The target was ribose-5-phosphate isomerase B, an enzyme that interconverts ribose 5-phosphate and ribulose 5-phosphate. The site comprised neighboring helices and a loop near its C-terminus, and the binder was a 64-residue, two-helix minibinder. All structures and binding outcomes here were predicted, and none was measured.

Target sequence: MMKIGMACDHGAYTYKEEIKQMLIDEGHEVVDCGCHDTNSVDYPDMAKACADLVANKEVDKGIVMCGTGIGISIAANKVKGIRCALCTDVTMARLTREHNDANMLSMGQRTTGIETCKDIVHTFLNTPFSEGERHKGRIAKISAIEDAQ

Starting binder, the first reference: SEAAKQRKLKRLRKELRRVQRAFKREVKAVKKAGGDPSPREGAIKRRYAEEIVALLRQIRQAKR

Predicted structure:
């Protein structure tokens, strides 16, 4: 199975816990970076904790959540080596894996229902990168932008 | 019934493991071949991934 990093701010705590339990029940190992209750936390801190695990290869993939998924995805994408995709449906989850080789998934508890989130997670974790040369070339350009910073 | 529920879960989990192993072999074979994947290879991998997701959904529903 996989080793999965997870993190969220307080606005996605209940969904993060439900998705974490689903993944544990499916035989995955979850490294839960927080938050660990509903008390207010800053989503950039949560994004960095999970993104660092992915960037250092301590986990295979990362899943982050906040109210909309937008802010935490922006923050995660500032970490070198991270390609975090905000997904609102299974089509986005499939395509970001096939085309972008995304290593992190972002979702919003307020913007996406829990059953859709579970389907997004399953699609994201079970869709391999296509290995297409055109996609590899575009990913290299993304990395070049990052390296120039 | 609880017995029927557990038999259904056992069957679904067995099928999931079978499909996951077949999928893993297909993904490895394509990576070793190299080059751009054919439309047919892409379609086969997508069908496996969709089947896995469907089985996982059925398992969630059966546990309720």
């Amino acid at each position: 199975m996989m080793k999965i990093g997870m993190a969220c701010d307080h606005g996605a705590y209940t969904y993060k816990e439900e998705i974490k339990q689903m993944l544990i029940d499916e035989g995955h190992e979850v490294v839960d970076c927080g938050c660990h209750d509903t008390n207010s936390v800053d989503y950039p801190d949560m994004a960095k904790a999970c993104a660092d695990l992915v960037a250092n290869k301590e986990v295979d993939k990362g899943i982050v959540m906040c109210g909309t998924g937008i802010g935490i995805s922006i923050a995660a994408n500032k970490v070198k080596g991270i390609r975090c995709a905000l997904c609102t449906d299974v089509t986005m989850a499939r395509l970001t894996r096939e085309h972008n080789d995304a290593n992190m998934l972002s979702m919003g508890q307020r913007t996406t229902g829990i059953e859709t989130c579970k389907d997004i997670v399953h699609t994201f974790l079970n869709t391999p990168f296509s290995e297409g040369e055109r996609h590899k070339g575009r990913i290299a350009k993304i990395s070049a932008i990052e390296d120039a910073q | 019934s609880e017995a029927a529920k557990q038999r259904k879960l056992k069957r679904l989990r067995k099928e999931l493991r079978r499909v996951q192993r077949a999928f893993k072999r297909e993904v490895k074979a394509v990576k070793k071949a190299g080059g751009d994947p054919s439309p047919r290879e892409g379609a086969i991998k997508r069908r496996y991934a969709e089947e896995i997701v469907a089985l996982l959904r059925q398992i969630r529903q059966a546990k309720r």

Trial 1 combined binder substitutions Glu15Gln and Asp36Ser. Glu15 had no lasting contact, while Asp36, in the binder's loop, hydrogen-bonded to the backbone of target Glu133. The verdict was greatly reduced predicted binding. The variant could not be placed reliably, perhaps because Asp36 helped anchor the starting pose.

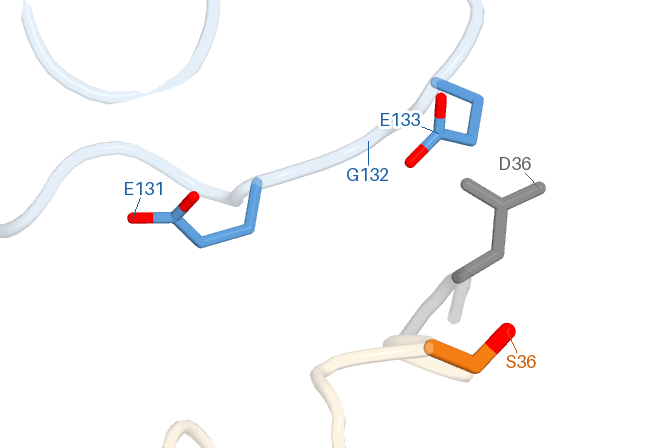
Asp36Ser overlaid on the earlier pose, with the old side chain gray, the new one orange and target Glu131, Gly132 and Glu133 blue. Here and below, any dashes link polar atoms that lie close in one sampled model; some don't hold up in repeat predictions, and the text doesn't count them.

Trial 2 paired Ala49Leu with Arg60His. Ala49 grazed target Asn126 and Thr127; Arg60 formed salt bridges with target Glu115 and Asp119 and hydrogen-bonded to His122. Introducing the pair brought a steep decline in predicted binding. No dependable pose emerged, plausibly because histidine, shorter and mostly neutral, could not bridge those acids.

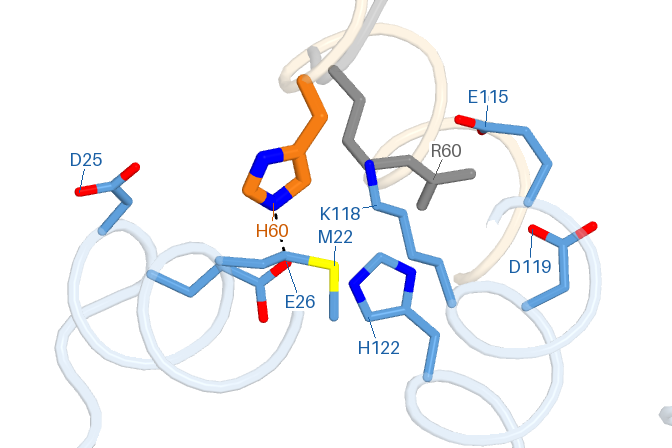
Arg60His with target residues including Glu115, Asp119 and His122.

Trial 3 made Ile52Leu and Val53Phe, at residues resting on target Asn126 and His122, respectively. Next to the reference, the variant was predicted to bind far worse. Its placement was uncertain; the bulky ring may have crowded the target helix.

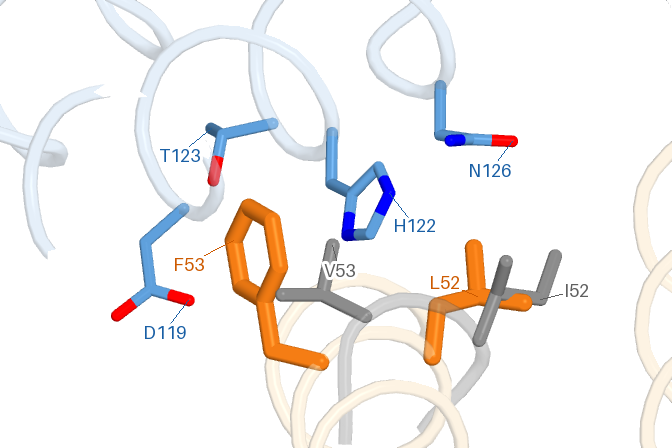
Val53Phe and Ile52Leu overlaid on the earlier pose near target His122, Thr123 and Asn126.

Trial 4 tested Lys31Tyr and Arg57Leu. Lys31 lay against target Glu131, and Arg57 formed a salt bridge with target Asp119. The variant showed a large loss in computed affinity. It lacked a settled pose, possibly because leucine offered the aspartate no charged partner.

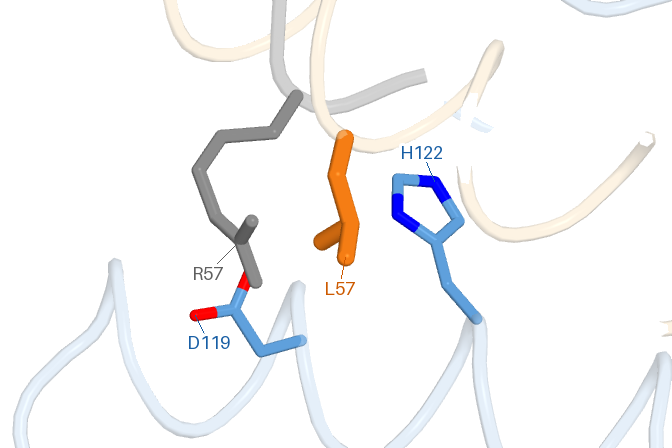
Arg57Leu with target Asp119 and His122.

Trial 5 introduced Arg57His and Lys63His, replacing the salt-bridge partners of target Asp119 and Asp25. The verdict was sharply reduced predicted binding. No trustworthy complex resulted, consistent with losing positive charge opposite an acidic surface.

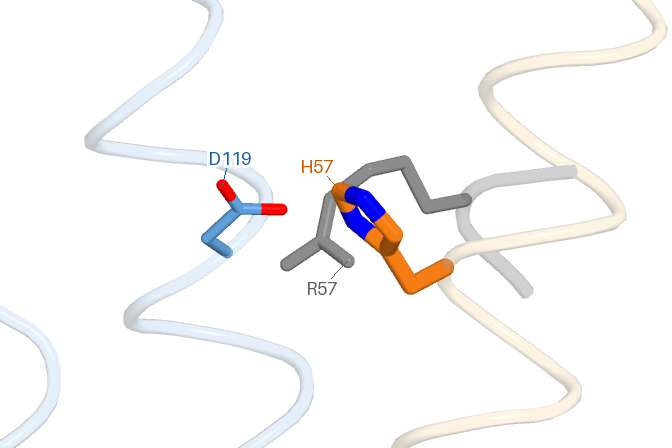
Arg57His with target Asp119.

Trial 6 combined Arg46Asn and Arg60Ser. Arg46 paired with target Glu98 beside the like-charged target Arg94, while Arg60 bridged target Glu115 and Asp119. These substitutions produced a large decline in modelled binding. The pose was unresolved; serine was probably unable to replace arginine's reach and charge.

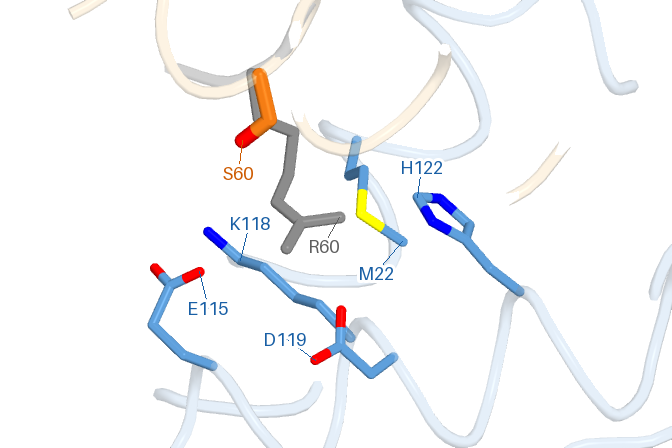
Arg60Ser overlaid on the earlier pose near target Glu115, Asp119 and His122.

Trial 7 made Arg46Ser and Lys63Tyr, at residues paired with target Glu98 and Asp25. Compared with the reference, the variant was expected to bind much worse. Its contacts could not be assigned, but losing either salt bridge may have contributed.

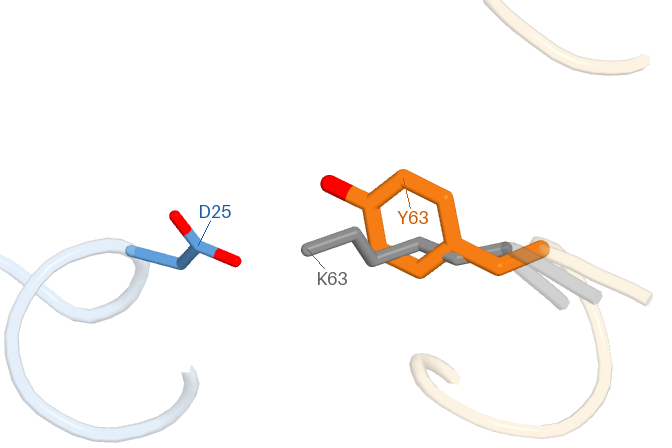
Lys63Tyr overlaid on the earlier pose near target Asp25.

Trial 8 paired Val27Ile with Arg57Asn. Val27 touched target Pro128, and Arg57 bridged to target Asp119. Evaluated against the target, the variant suffered a large loss in predicted affinity. As with leucine and histidine at position 57, no reliable pose was found, suggesting that the arginine mattered, although it was never changed alone.

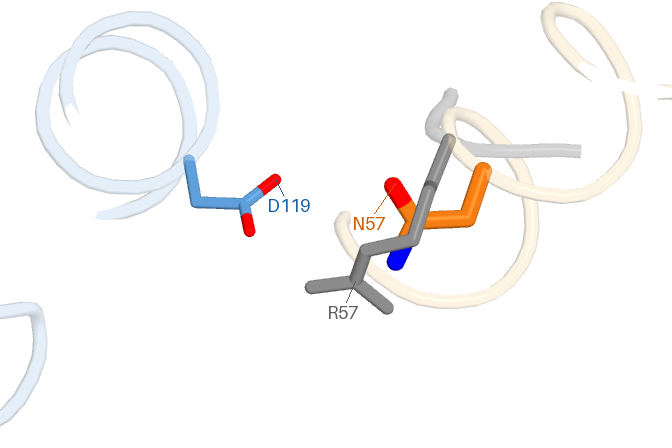
Arg57Asn overlaid on the earlier pose near target Asp119.

Trial 9 tested Ala43Met and Ile44Thr, at second-helix positions without persistent target contacts. The verdict was essentially unchanged predicted binding, and the starting design remained the reference. Neither new side chain engaged the target, which probably explained the tolerance.

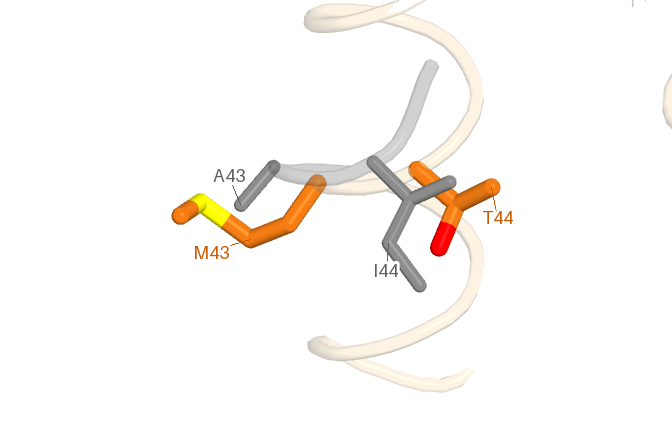
Ala43Met and Ile44Thr, with no target residue close enough to draw.

Trial 10 combined Arg47Ala and Val53Ile. Arg47 had no stable contact, and Val53 rested on target His122. Introducing both improved predicted binding, and the variant became the reference. Ile53 reached target Thr123 as well as His122, and binder Lys45 gained a hydrogen bond to the backbone of target Phe129. Isoleucine's extra carbon may have filled spare room while preserving valine's branching, though Arg47Ala could also have contributed.

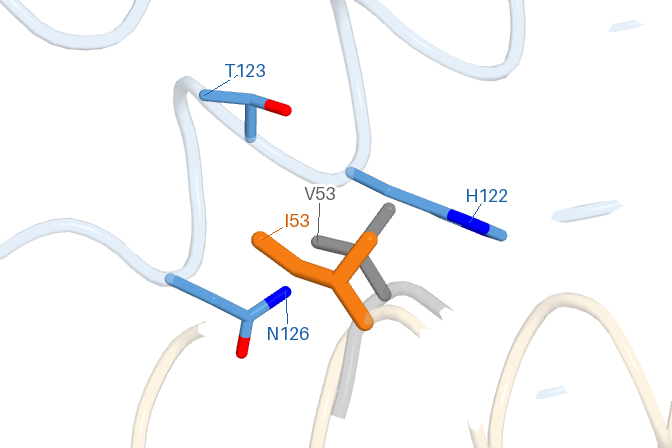
Val53Ile with target His122, Thr123 and Asn126.

Trial 11 made Arg57Lys and Arg60Ile. Both arginines paired with target Asp119, and Arg60 also with target Glu115. Next to the new reference, the variant was predicted to bind far worse. It could not be positioned with confidence; keeping a charge at position 57 apparently did not suffice with a nonpolar residue at 60.

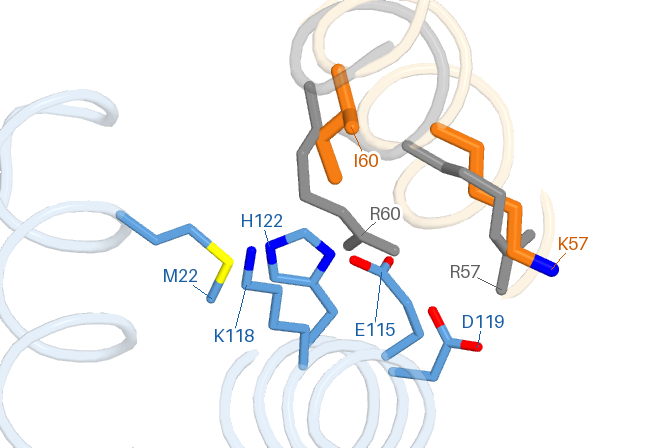
Arg60Ile and Arg57Lys overlaid on the earlier pose near target Glu115, Asp119 and His122.

Trial 12 introduced Leu56Asp and Arg64His. Leu56 lay against target Glu26 and His122, whereas the terminal Arg64 had no regular partner. The variant showed a large loss in computed affinity. No clear pose remained, perhaps because aspartate removed nonpolar packing and repelled target Glu26.

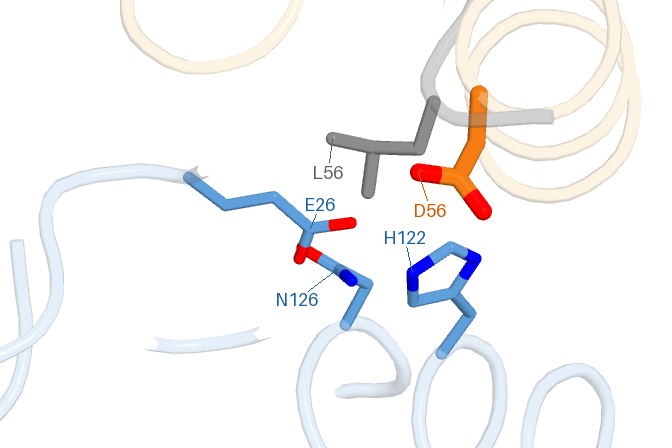
Leu56Asp overlaid on the earlier pose near target Glu26, His122 and Asn126.

Trial 13 paired Phe23Ser with Leu56Phe. Phe23, in the first helix, contacted target Asn126 and Pro128, and Leu56 met target Glu26 and His122. The verdict was greatly reduced predicted binding. Phe56 kept the leucine's partners, but Ser23 disengaged and the binder shifted, separating its Val27 from target Pro128 and its Asp36 from target Glu133. Losing these contacts without replacement was a likely cause.

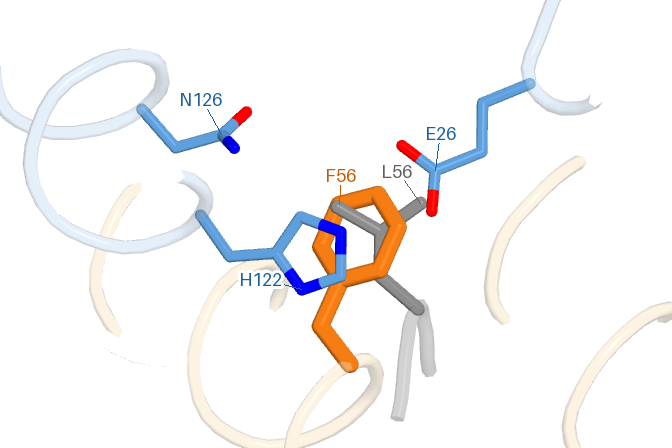
Leu56Phe with target Glu26, His122 and Asn126.

Trial 14 tested Phe23Leu and Ile53Leu. Phe23 touched target Asn126 and Pro128, and Ile53 touched target His122 and Thr123. The pair brought a steep decline in modelled binding. The pose shifted, and binder positions 23, 27 and 36 again lost their contacts, while Leu53 exchanged target Thr123 for Asn126. New contacts from binder Arg46 to target Pro128 and from binder Arg60 to the target Glu115 backbone apparently did not compensate.

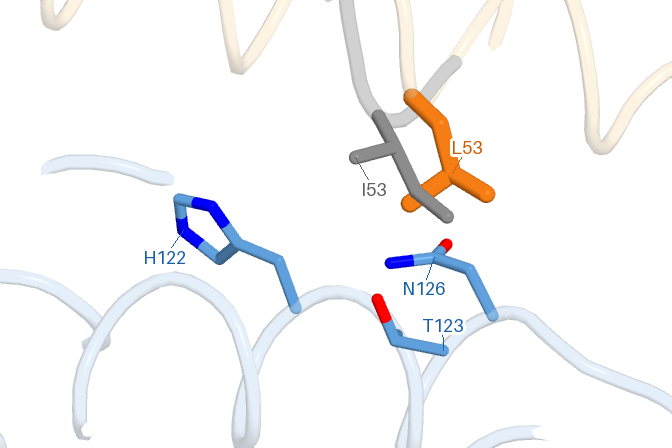
Ile53Leu with target His122, Thr123 and Asn126.

Trial 15 combined Phe23Met and Gly42Asn. Phe23 rested on target Asn126 and Pro128, while Gly42 had no sustained contact. The variant was predicted to bind better than the reference and replaced it. The pose shifted and binder positions 23, 27 and 36 again let go, but Asn42 now lay against target Pro128 and Glu131 and hydrogen-bonded to the latter. Binder Arg46 and Arg60 gained hydrogen bonds to the backbones of target Ser130 and Glu115, respectively. Asn42 plausibly supplied a new hold on the target loop, and replacing glycine may have steadied the helix, but neither substitution was tested alone.

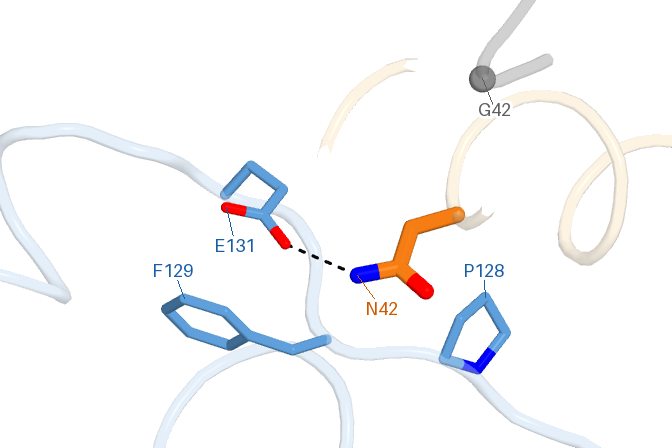
Gly42Asn with target Pro128, Phe129 and Glu131, the old binder overlaid on the new pose.

Trial 16 made Arg46His and Leu56Met. Arg46 hydrogen-bonded to the backbone of target Phe129 and Ser130, and Leu56 contacted target Glu26 and His122. The variant showed a loss in predicted affinity and was not kept. His46 touched target Pro128 without those bonds, and Met56 retained only target His122. Either loss could have outweighed the hydrogen bond that binder Arg60 gained to target His122.

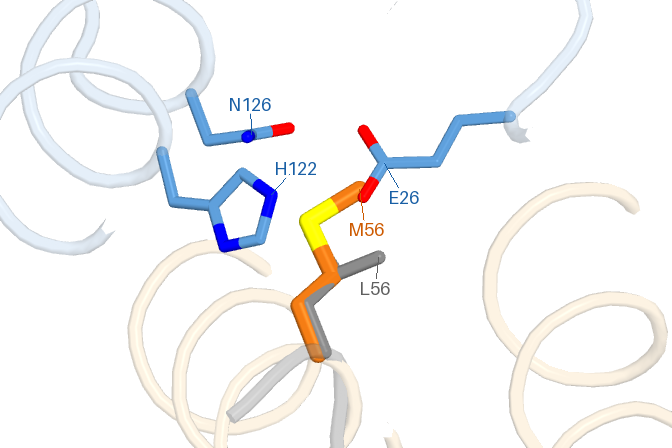
Leu56Met with target Glu26, His122 and Asn126.

Trial 17 introduced Pro37Ser and Pro39Lys at the start of the second helix. Pro37 had no lasting contact, and Pro39 touched target Glu131. The verdict was improved predicted binding, and both were retained. Ser37 remained unengaged, while Lys39 kept the proline's contact and added a salt bridge to target Glu133. That bridge may have outweighed repulsion from nearby target Lys136, although removing the prolines could also have helped the helix.

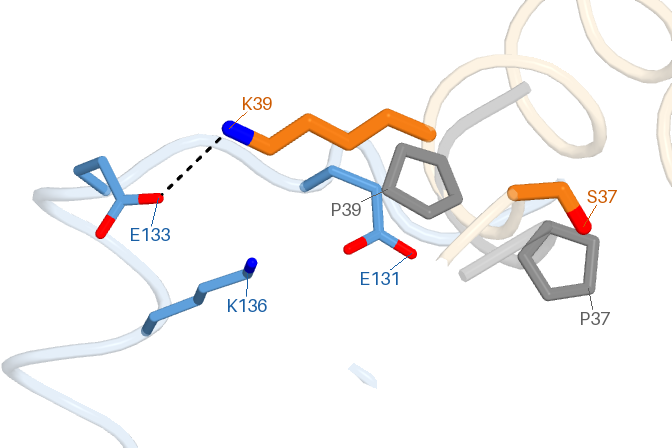
Pro39Lys and Pro37Ser with target Glu131, Glu133 and Lys136.

The best design overall carried Phe23Met, Pro37Ser, Pro39Lys, Gly42Asn, Arg47Ala and Val53Ile. It was predicted to bind far better than the starting design, with a confidently modelled interface.

Final sequence: SEAAKQRKLKRLRKELRRVQRAMKREVKAVKKAGGDSSKRENAIKRAYAEEIIALLRQIRQAKR

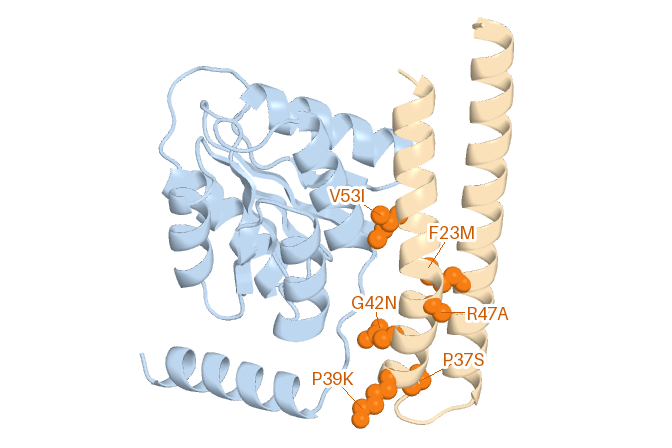
The final complex, with the target pale blue, the binder pale orange and side chains differing from the start as orange spheres.

The predictions favored an interface carried by the binder's second helix, although paired substitutions left each individual preference an inference. At one end, they favored arginines at 57 and 60, long and positive enough to engage the acidic patch of target Glu115 and Asp119. In the middle, they favored medium-sized aliphatic side chains, with Ile53 finally against target Thr123 and Asn126, and Leu56 against target Glu26 and His122. Along the target stretch from Pro128 to Glu133, they favored hydrogen-bond donors and positive charge, supplied by binder Lys39, Asn42 and Arg46, with Lys45 adding packing.

The predictions disfavored variants that shortened or neutralized binder Arg46, Arg57 or Arg60, replaced Lys63, placed phenylalanine or leucine at 53, or replaced Leu56, notably with an acid facing target Glu26. Giving up the first helix's contacts was favored only when accompanied by new hydrogen bonds from the second helix to the target loop.